Client: My starting design is an 87-residue minibinder against the UPF0292 protein ENI32_06615 from Methanomicrobia. How does it sit?

Target sequence: MNGQERLERIQEVLIEIDERLENGAILIVEGKKDRESLLRLGIRDSIMMVSQMPLLDLSEAVYRNTKDVILLTDWDRRGDQIASLISKYLRSMGLIPDCRLRGILRALVKKEIKDVESLDKYVMRLESSIKGWPPTGLSSDYHSTHSHIPELRS

Starting design: MSEEERERRRILERLKAELEEEIRSPNPDPERLYRLKKRIRRLIRRSKDEEFKRPLRSIYVQALSALRSRFNSRDEVAAFFRRMRRQ

Co-folded model of the target and the binder:
Amino acid sequence: MNGQERLERIQEVLIEIDERLENGAILIVEGKKDRESLLRLGIRDSIMMVSQMPLLDLSEAVYRNTKDVILLTDWDRRGDQIASLISKYLRSMGLIPDCRLRGILRALVKKEIKDVESLDKYVMRLESSIKGWPPTGLSSDYHSTHSHIPELRS
Amino acid sequence: MSEEERERRRILERLKAELEEEIRSPNPDPERLYRLKKRIRRLIRRSKDEEFKRPLRSIYVQALSALRSRFNSRDEVAAFFRRMRRQ
Repeated sequence: MNGQERLERIQEVLIEIDERLENGAILIVEGKKDRESLLRLGIRDSIMMVSQMPLLDLSEAVYRNTKDVILLTDWDRRGDQIASLISKYLRSMGLIPDCRLRGILRALVKKEIKDVESLDKYVMRLESSIKGWPPTGLSSDYHSTHSHIPELRS
Repeated sequence: MSEEERERRRILERLKAELEEEIRSPNPDPERLYRLKKRIRRLIRRSKDEEFKRPLRSIYVQALSALRSRFNSRDEVAAFFRRMRRQ
């Protein structure tokens, strides 16, 4: 799989996440830097973080607010364990979270990065390696204009 | 190149120009960026042509980032998308 094909598939995942969050889904990541990476990629802030409260409390809060949950924890042993625990809690409440998109992203990035925090920079690297990118007059530094994203001011 | 391919290239150029206009604007309109995003999504969903969809996805993600950068708080973002859902 070449860099352009990899980028295109990552974009498909980002588009699906955007659509589902707009329709009321909640995205769960591990921490603040993971959230910031996704916000820089343009993902709306319907994001909750494992680091903000105990996992059972997080699972209960998510359950009260949505029927569509996307788990996007890091692609390492700890991220797997967190996803498994949250899934266990949500399933006991009658909600099955989506881990499919996490699996797709893992396969796309598996040899280059292991955390969600690095995803925005990985995408930038893919974009910069493609001849003629971006295809418009838009500069390759449109990600740097995202430094005004509110989460950076937390 | 077929007439369909020429039309697709014209569509892509218009979408790119619309996005660039909003990014360069001193007074960007987040509603226009939102509508641009939604229009691109419909084109992606209805097409089977990867040569057309590939640049559409790129423009979509750029529009998404541009839209997100127009807000300074989580509450502003939530309020905007809530309002747009009613339309």

Consultant: All structures and binding outcomes here come from prediction, not measurement. The binder's second and third helices face an acidic target helix, where Lys37, Lys38, Arg41, Arg45, Arg54 and Arg57 form salt bridges along the target's Glu8, Glu12, Asp18, Glu19 and Glu22. The first and third helices reach target Leu138, while the fourth meets the target loop around Arg44 and Asp45.

Client: Is lysine in place of Arg45 likely to harm binding?

Consultant: No, it is likely neutral. Both side chains form a salt bridge with target Glu19 from the second helix, so either positive group seems adequate. The starting design remains the baseline.

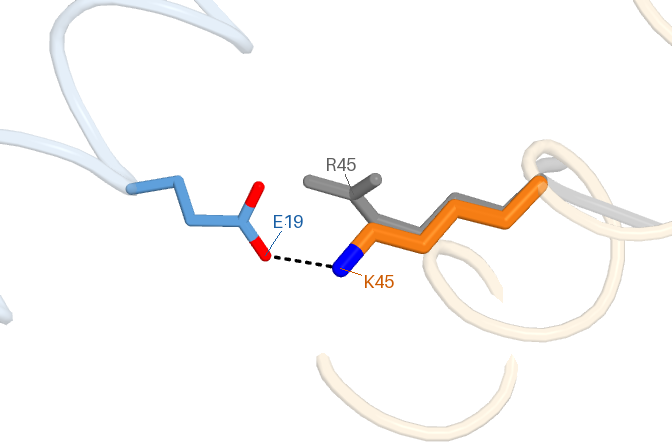
Lysine in place of Arg45 beside target Glu19, with the old side chain gray, the new one orange and target residues blue. These views use one predicted model apiece and draw its polar contacts as dashes; the description keeps to bonds found in a majority of the models.

Client: Does tyrosine in place of Arg85 make a better or a worse binder?

Consultant: A worse one, by prediction. This fourth-helix arginine hydrogen-bonds to the backbone of target Glu22. Tyrosine instead bonds to the backbone of target Gly42 and rests against that loop, with the binder docked differently. Removing a positive charge near target Arg44 apparently fails to compensate.

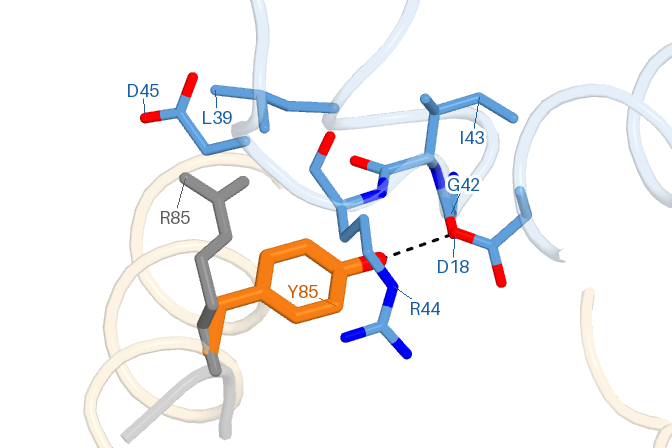
Tyrosine in place of Arg85 near target Gly42, Ile43 and Arg44, with the old binder overlaid on the new pose.

Client: Up, down or flat: binding with leucine in place of Arg57?

Consultant: Down, in the model. From the third helix, arginine lies against target Ile15 and pairs with Glu12. Leucine touches target Glu8, Gln11 and Glu12, and the binder shifts. An uncharged side chain probably suits these acidic neighbors poorly.

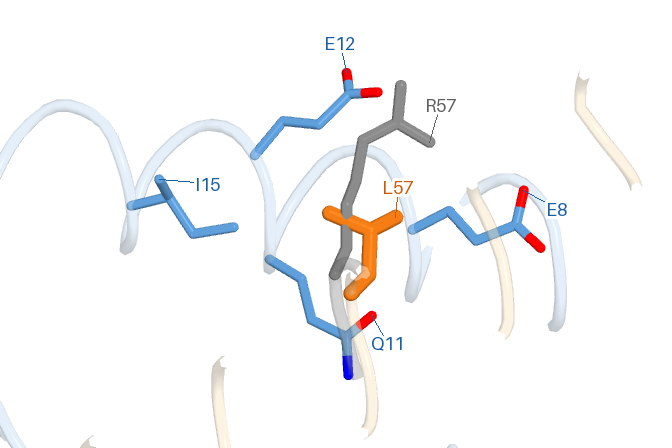
Leucine in place of Arg57, with target Glu8, Gln11, Glu12 and Ile15.

Client: Do asparagine in place of Ser58 and alanine in place of Phe81 improve the fit?

Consultant: No, predicted binding worsens greatly. Asparagine gains contact with target Trp133 and Pro135, but alanine gives up most of the phenylalanine's packing against target Arg44. The binder shifts, breaking Arg41's salt bridge to target Glu19. Either mutation could be responsible.

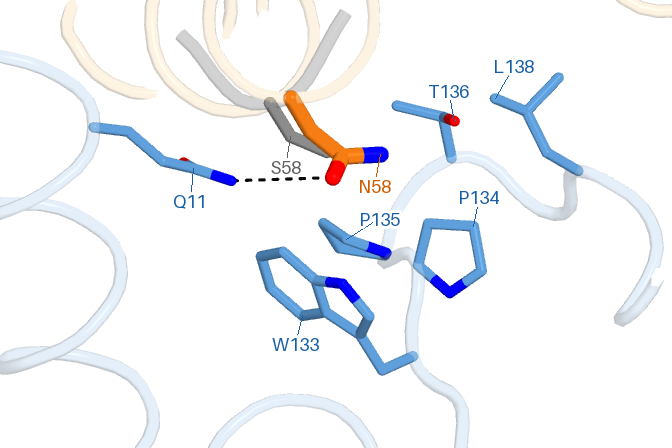
Asparagine in place of Ser58, with target Gln11, Trp133 and Pro135.

Client: Is histidine in place of Gln62 likely to be harmful?

Consultant: No, it is likely beneficial, and this candidate becomes the baseline. Glutamine, on the third helix, rests against target Leu138 and Tyr142, whereas histidine only grazes target Glu127 and Trp133. Such light contacts leave the gain unexplained.

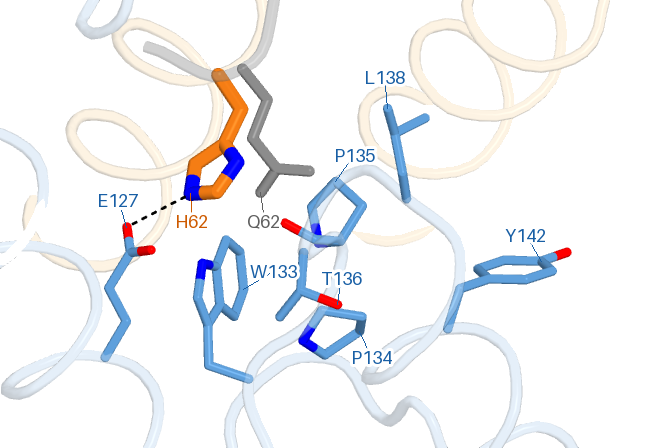
Histidine in place of Gln62, with target Glu127, Trp133, Leu138 and Tyr142.

Client: Would you expect a better or a worse binder with alanine in place of Lys16?

Consultant: A worse binder is predicted. This first-helix lysine has no consistent partner in the baseline, and alanine just brushes target Gly137 and Leu138. Binder Arg74 loses hydrogen bonds to the target backbone at Asp45 and Ile47, so the cost may be indirect.

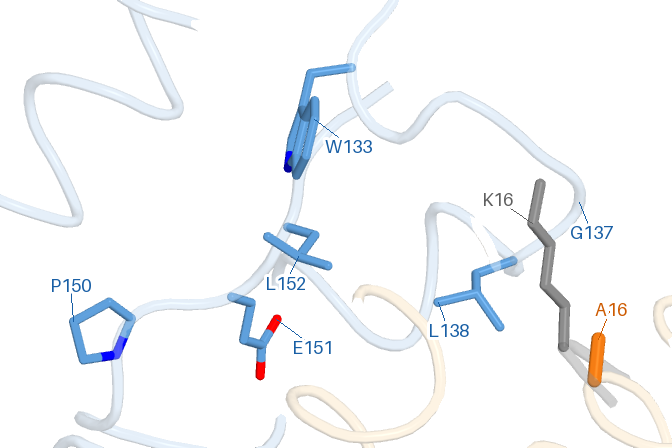
Alanine in place of Lys16, near target Trp133, Gly137 and Leu138.

Client: Is binding up, down or flat with tyrosine in place of Arg57?

Consultant: Sharply down, the prediction says. Tyrosine keeps contact with target Glu12 and Ile15 and adds Glu8, but cannot form the salt bridge. As with leucine, packing seems a poor substitute for positive charge here.

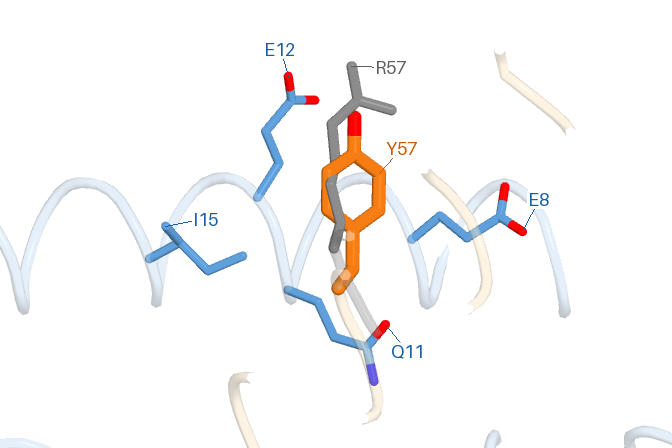
Tyrosine in place of Arg57, with target Glu8, Gln11, Glu12 and Ile15.

Client: Does aspartate in place of Glu13 improve complementarity?

Consultant: No, modelled binding is about the same. The mutation shortens a first-helix side chain while keeping its charge, and neither version holds a contact with the target. The baseline stays.

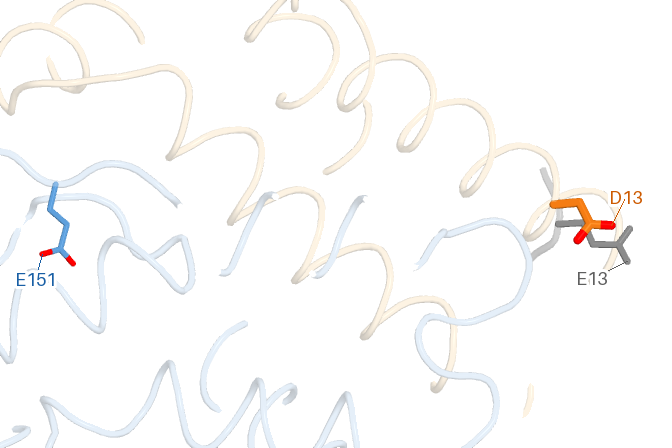
Aspartate in place of Glu13, with target Glu151.

Client: Are histidine in place of Arg45 and phenylalanine in place of Glu51 likely to hurt?

Consultant: No, together they are likely neutral, and neither is kept. Histidine trades the salt bridge with target Glu19 for a hydrogen bond, while position 51 stays out of the interface. The binder shifts, and its Arg41 switches from target Glu19 to Asp18 and Glu22, which may compensate.

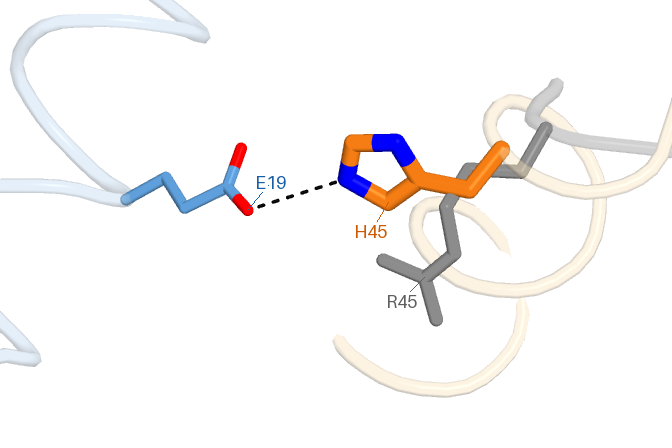
Histidine in place of Arg45, with target Glu19.

Client: Could you assess phenylalanine in place of Leu12 with lysine in place of Glu20: better or worse?

Consultant: Worse, as computed. Neither original first-helix residue holds on to the target. Phenylalanine only skims target Pro135 and Thr136, and lysine reverses a charge without finding a partner. The contacts offer no clear cause.

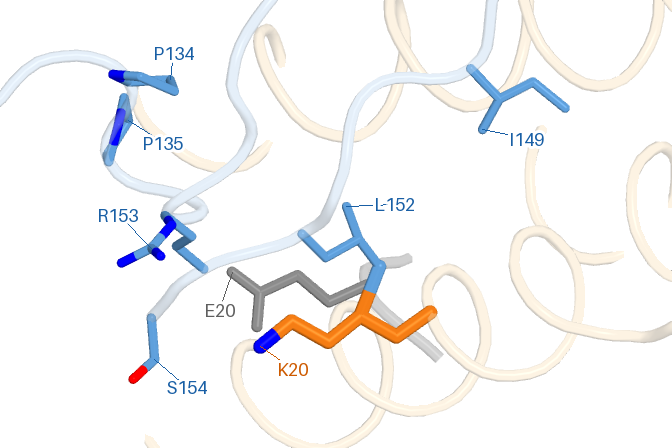
Lysine in place of Glu20, with target Pro134, Pro135, Ile149 and Arg153.

Client: Up, down or flat with glutamate in place of Pro55?

Consultant: Predicted binding goes down. The third-helix proline lightly touches target Trp133, while glutamate finds no lasting contact. The binder shifts, and Trp133 loses binder Ser58 but gains His62. Proline's rigid backbone may help position this helix.

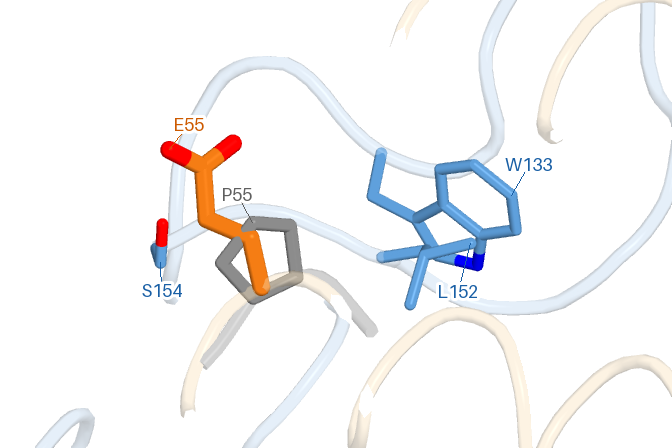
Glutamate in place of Pro55, with target Trp133, Leu152 and Ser154.

Client: Does lysine in place of Arg57 improve the match to the target?

Consultant: Yes, predicted binding improves, giving a new baseline that also retains His62. Lysine preserves the packing on target Ile15 and forms salt bridges with both Glu8 and Glu12, where arginine pairs only with Glu12. Given the leucine and tyrosine results, this site seems to want a positive tip on a flexible hydrocarbon stem.

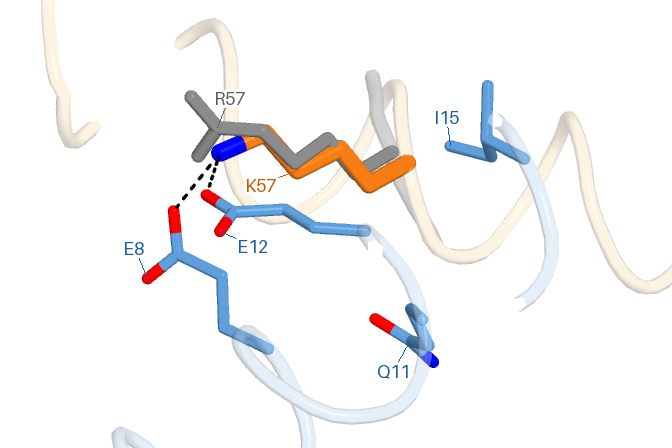
Lysine in place of Arg57, with target Glu8, Gln11, Glu12 and Ile15.

Client: Is aspartate in place of Ser58, with leucine in place of Ala63, likely to be harmful?

Consultant: Yes, likely harmful. Serine now sits against target Trp133, but aspartate leaves it and hardly reaches target Gln11. Position 63 engages nothing either way. The binder shifts and loses Lys38's salt bridge to target Glu22. Extra negative charge near an acidic helix is a plausible cause, though leucine may contribute.

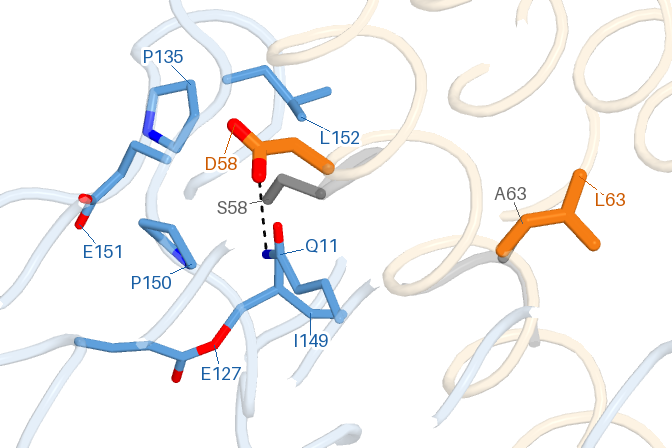
Aspartate in place of Ser58 and leucine in place of Ala63, with target Gln11, Glu127, Pro135 and Leu152.

Client: Better or worse with alanine in place of Tyr34 and serine in place of Ala63?

Consultant: Worse, according to the model. The second-helix tyrosine both packs against and hydrogen-bonds to target Glu22. Alanine scarcely reaches it, and binder Lys38 lets go of it too as the pose shifts. Serine merely brushes target Leu152. The weakened hold on Glu22 is suggestive, but the two mutations cannot be separated.

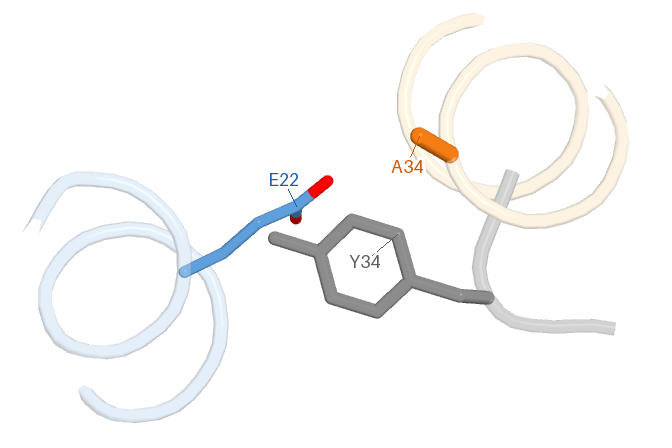
Alanine in place of Tyr34 beside target Glu22, with the old binder overlaid on the new pose.

Client: Up, down or flat for arginine in place of Lys37 plus tryptophan in place of Tyr60?

Consultant: Far down in the prediction, with a different docking arrangement. Lysine's salt bridges to target Asp18 and Glu22 vanish, leaving arginine faintly touching target Leu41 and Gly42. Tryptophan keeps target Ile15 but lacks tyrosine's hydrogen bond to Asp18. Both mutations add bulk, which this polar network may not accommodate.

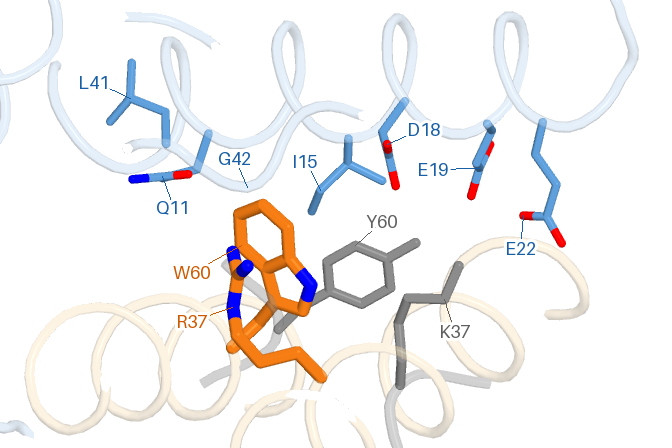
Tryptophan in place of Tyr60 and arginine in place of Lys37, with target Ile15, Asp18, Glu22 and Leu41.

Client: Does glutamine in place of Glu20 improve complementarity?

Consultant: No, expected binding is essentially unchanged, so the baseline stands. Glutamate grazes target Thr136, and glutamine grazes target Gly137, Leu138 and Asp141. With such slight contact, the charge seems dispensable.

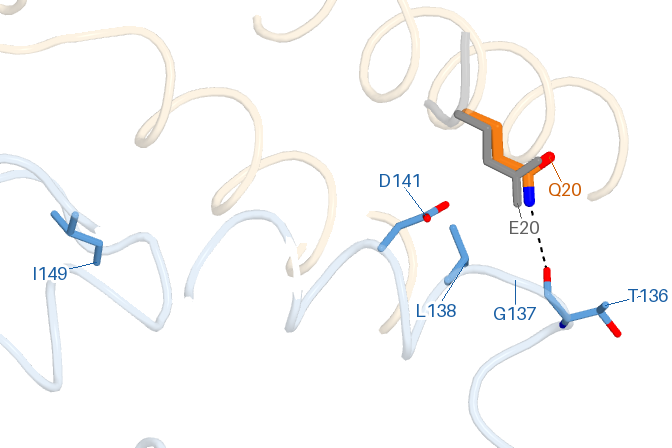
Glutamine in place of Glu20, with target Thr136, Gly137, Leu138 and Asp141.

Client: Are aspartate in place of Glu50 and phenylalanine in place of Leu64 likely to do harm?

Consultant: Yes, likely a great deal. Aspartate no longer sits near the like charge of target Glu8, but the whole binder docks differently. Leucine nestles against target Asp18 and Gly42, whereas phenylalanine meets Leu41 instead. A rigid ring may fit poorly there, though this candidate does not isolate it.

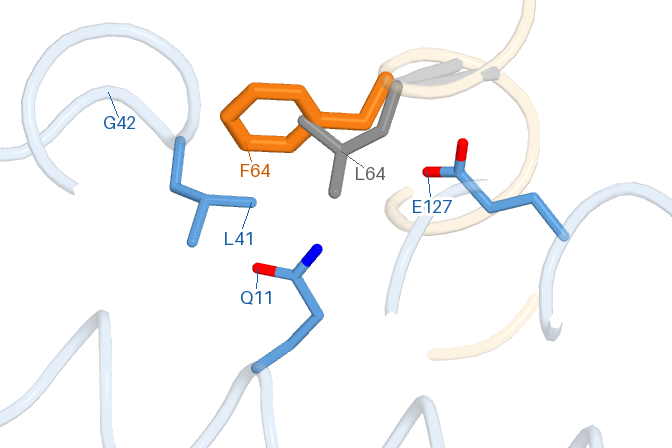
Phenylalanine in place of Leu64 near target Leu41 and Gly42, with the old binder overlaid on the new pose.

Client: Do methionine in place of Leu64 and methionine in place of Arg68 give a better or a worse binder?

Consultant: A better one is predicted, and it becomes the baseline. Met64 keeps target Asp18 and Gly42 and also reaches Leu14. Met68 keeps target Gly42 and exchanges Leu39 for Arg44. Elsewhere, binder Arg24 pairs with target Asp141 and His62 hydrogen-bonds to target Tyr142, though Lys37 loses target Glu22. Flexible, nonpolar side chains may settle well here, but the credit belongs to the pair.

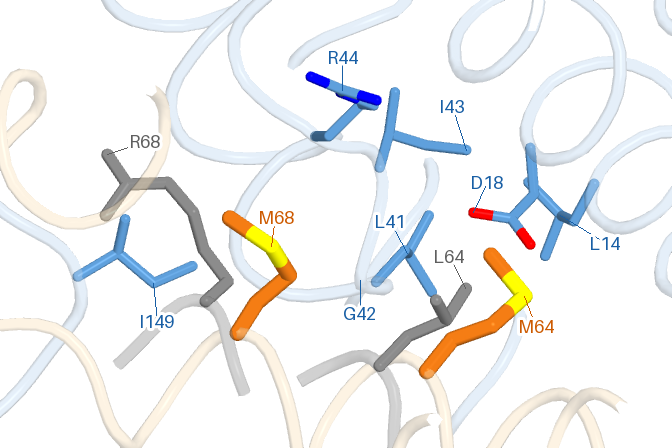
Methionine in place of both Arg68 and Leu64, with target Leu14, Asp18, Gly42 and Arg44.

Client: Which design is best overall?

Consultant: The one combining Lys57, His62, Met64 and Met68. It is predicted to bind far better than the start, with a confidently modelled interface.

Final design: MSEEERERRRILERLKAELEEEIRSPNPDPERLYRLKKRIRRLIRRSKDEEFKRPLKSIYVHAMSALMSRFNSRDEVAAFFRRMRRQ

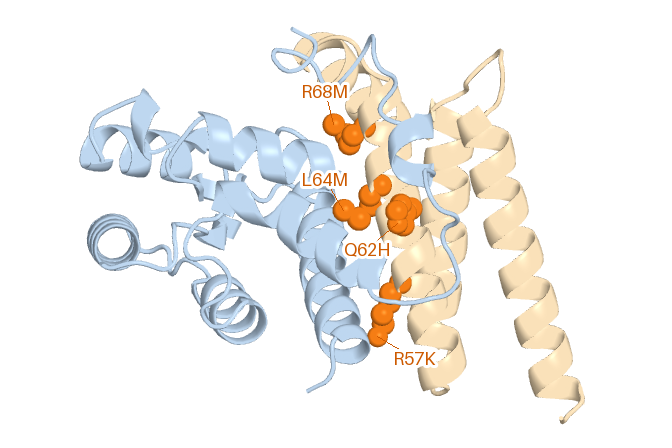
The whole final complex, with the target pale blue, the binder pale orange and side chains that differ from the start as orange spheres.

Client: So what does this target want from a binder?

Consultant: The predictions favor positive side chains along its acidic helix: Lys37, Lys38, Arg41, Arg54 and Lys57, with lysine preferred at 57. Binder Tyr34 and Tyr60 add packing and hydrogen bonds to target Glu22 and Asp18, while position 45 tolerates some variation.

They also favor nonpolar packing, with binder Val61 and Met64 against target Leu14, and Met68 and Phe81 against target Arg44. Binder His62 ends up hydrogen-bonded to target Glu127 and Tyr142 and resting on Trp133, while Arg74 pairs with target Asp45.

They argue against leucine or tyrosine at binder position 57, alanine at 16, glutamate at 55 and tyrosine at 85. More tentatively, since these mutations come in pairs, they discourage larger rings at 60 or 64, asparagine or aspartate at 58, and trimming Tyr34 or Phe81 to alanine.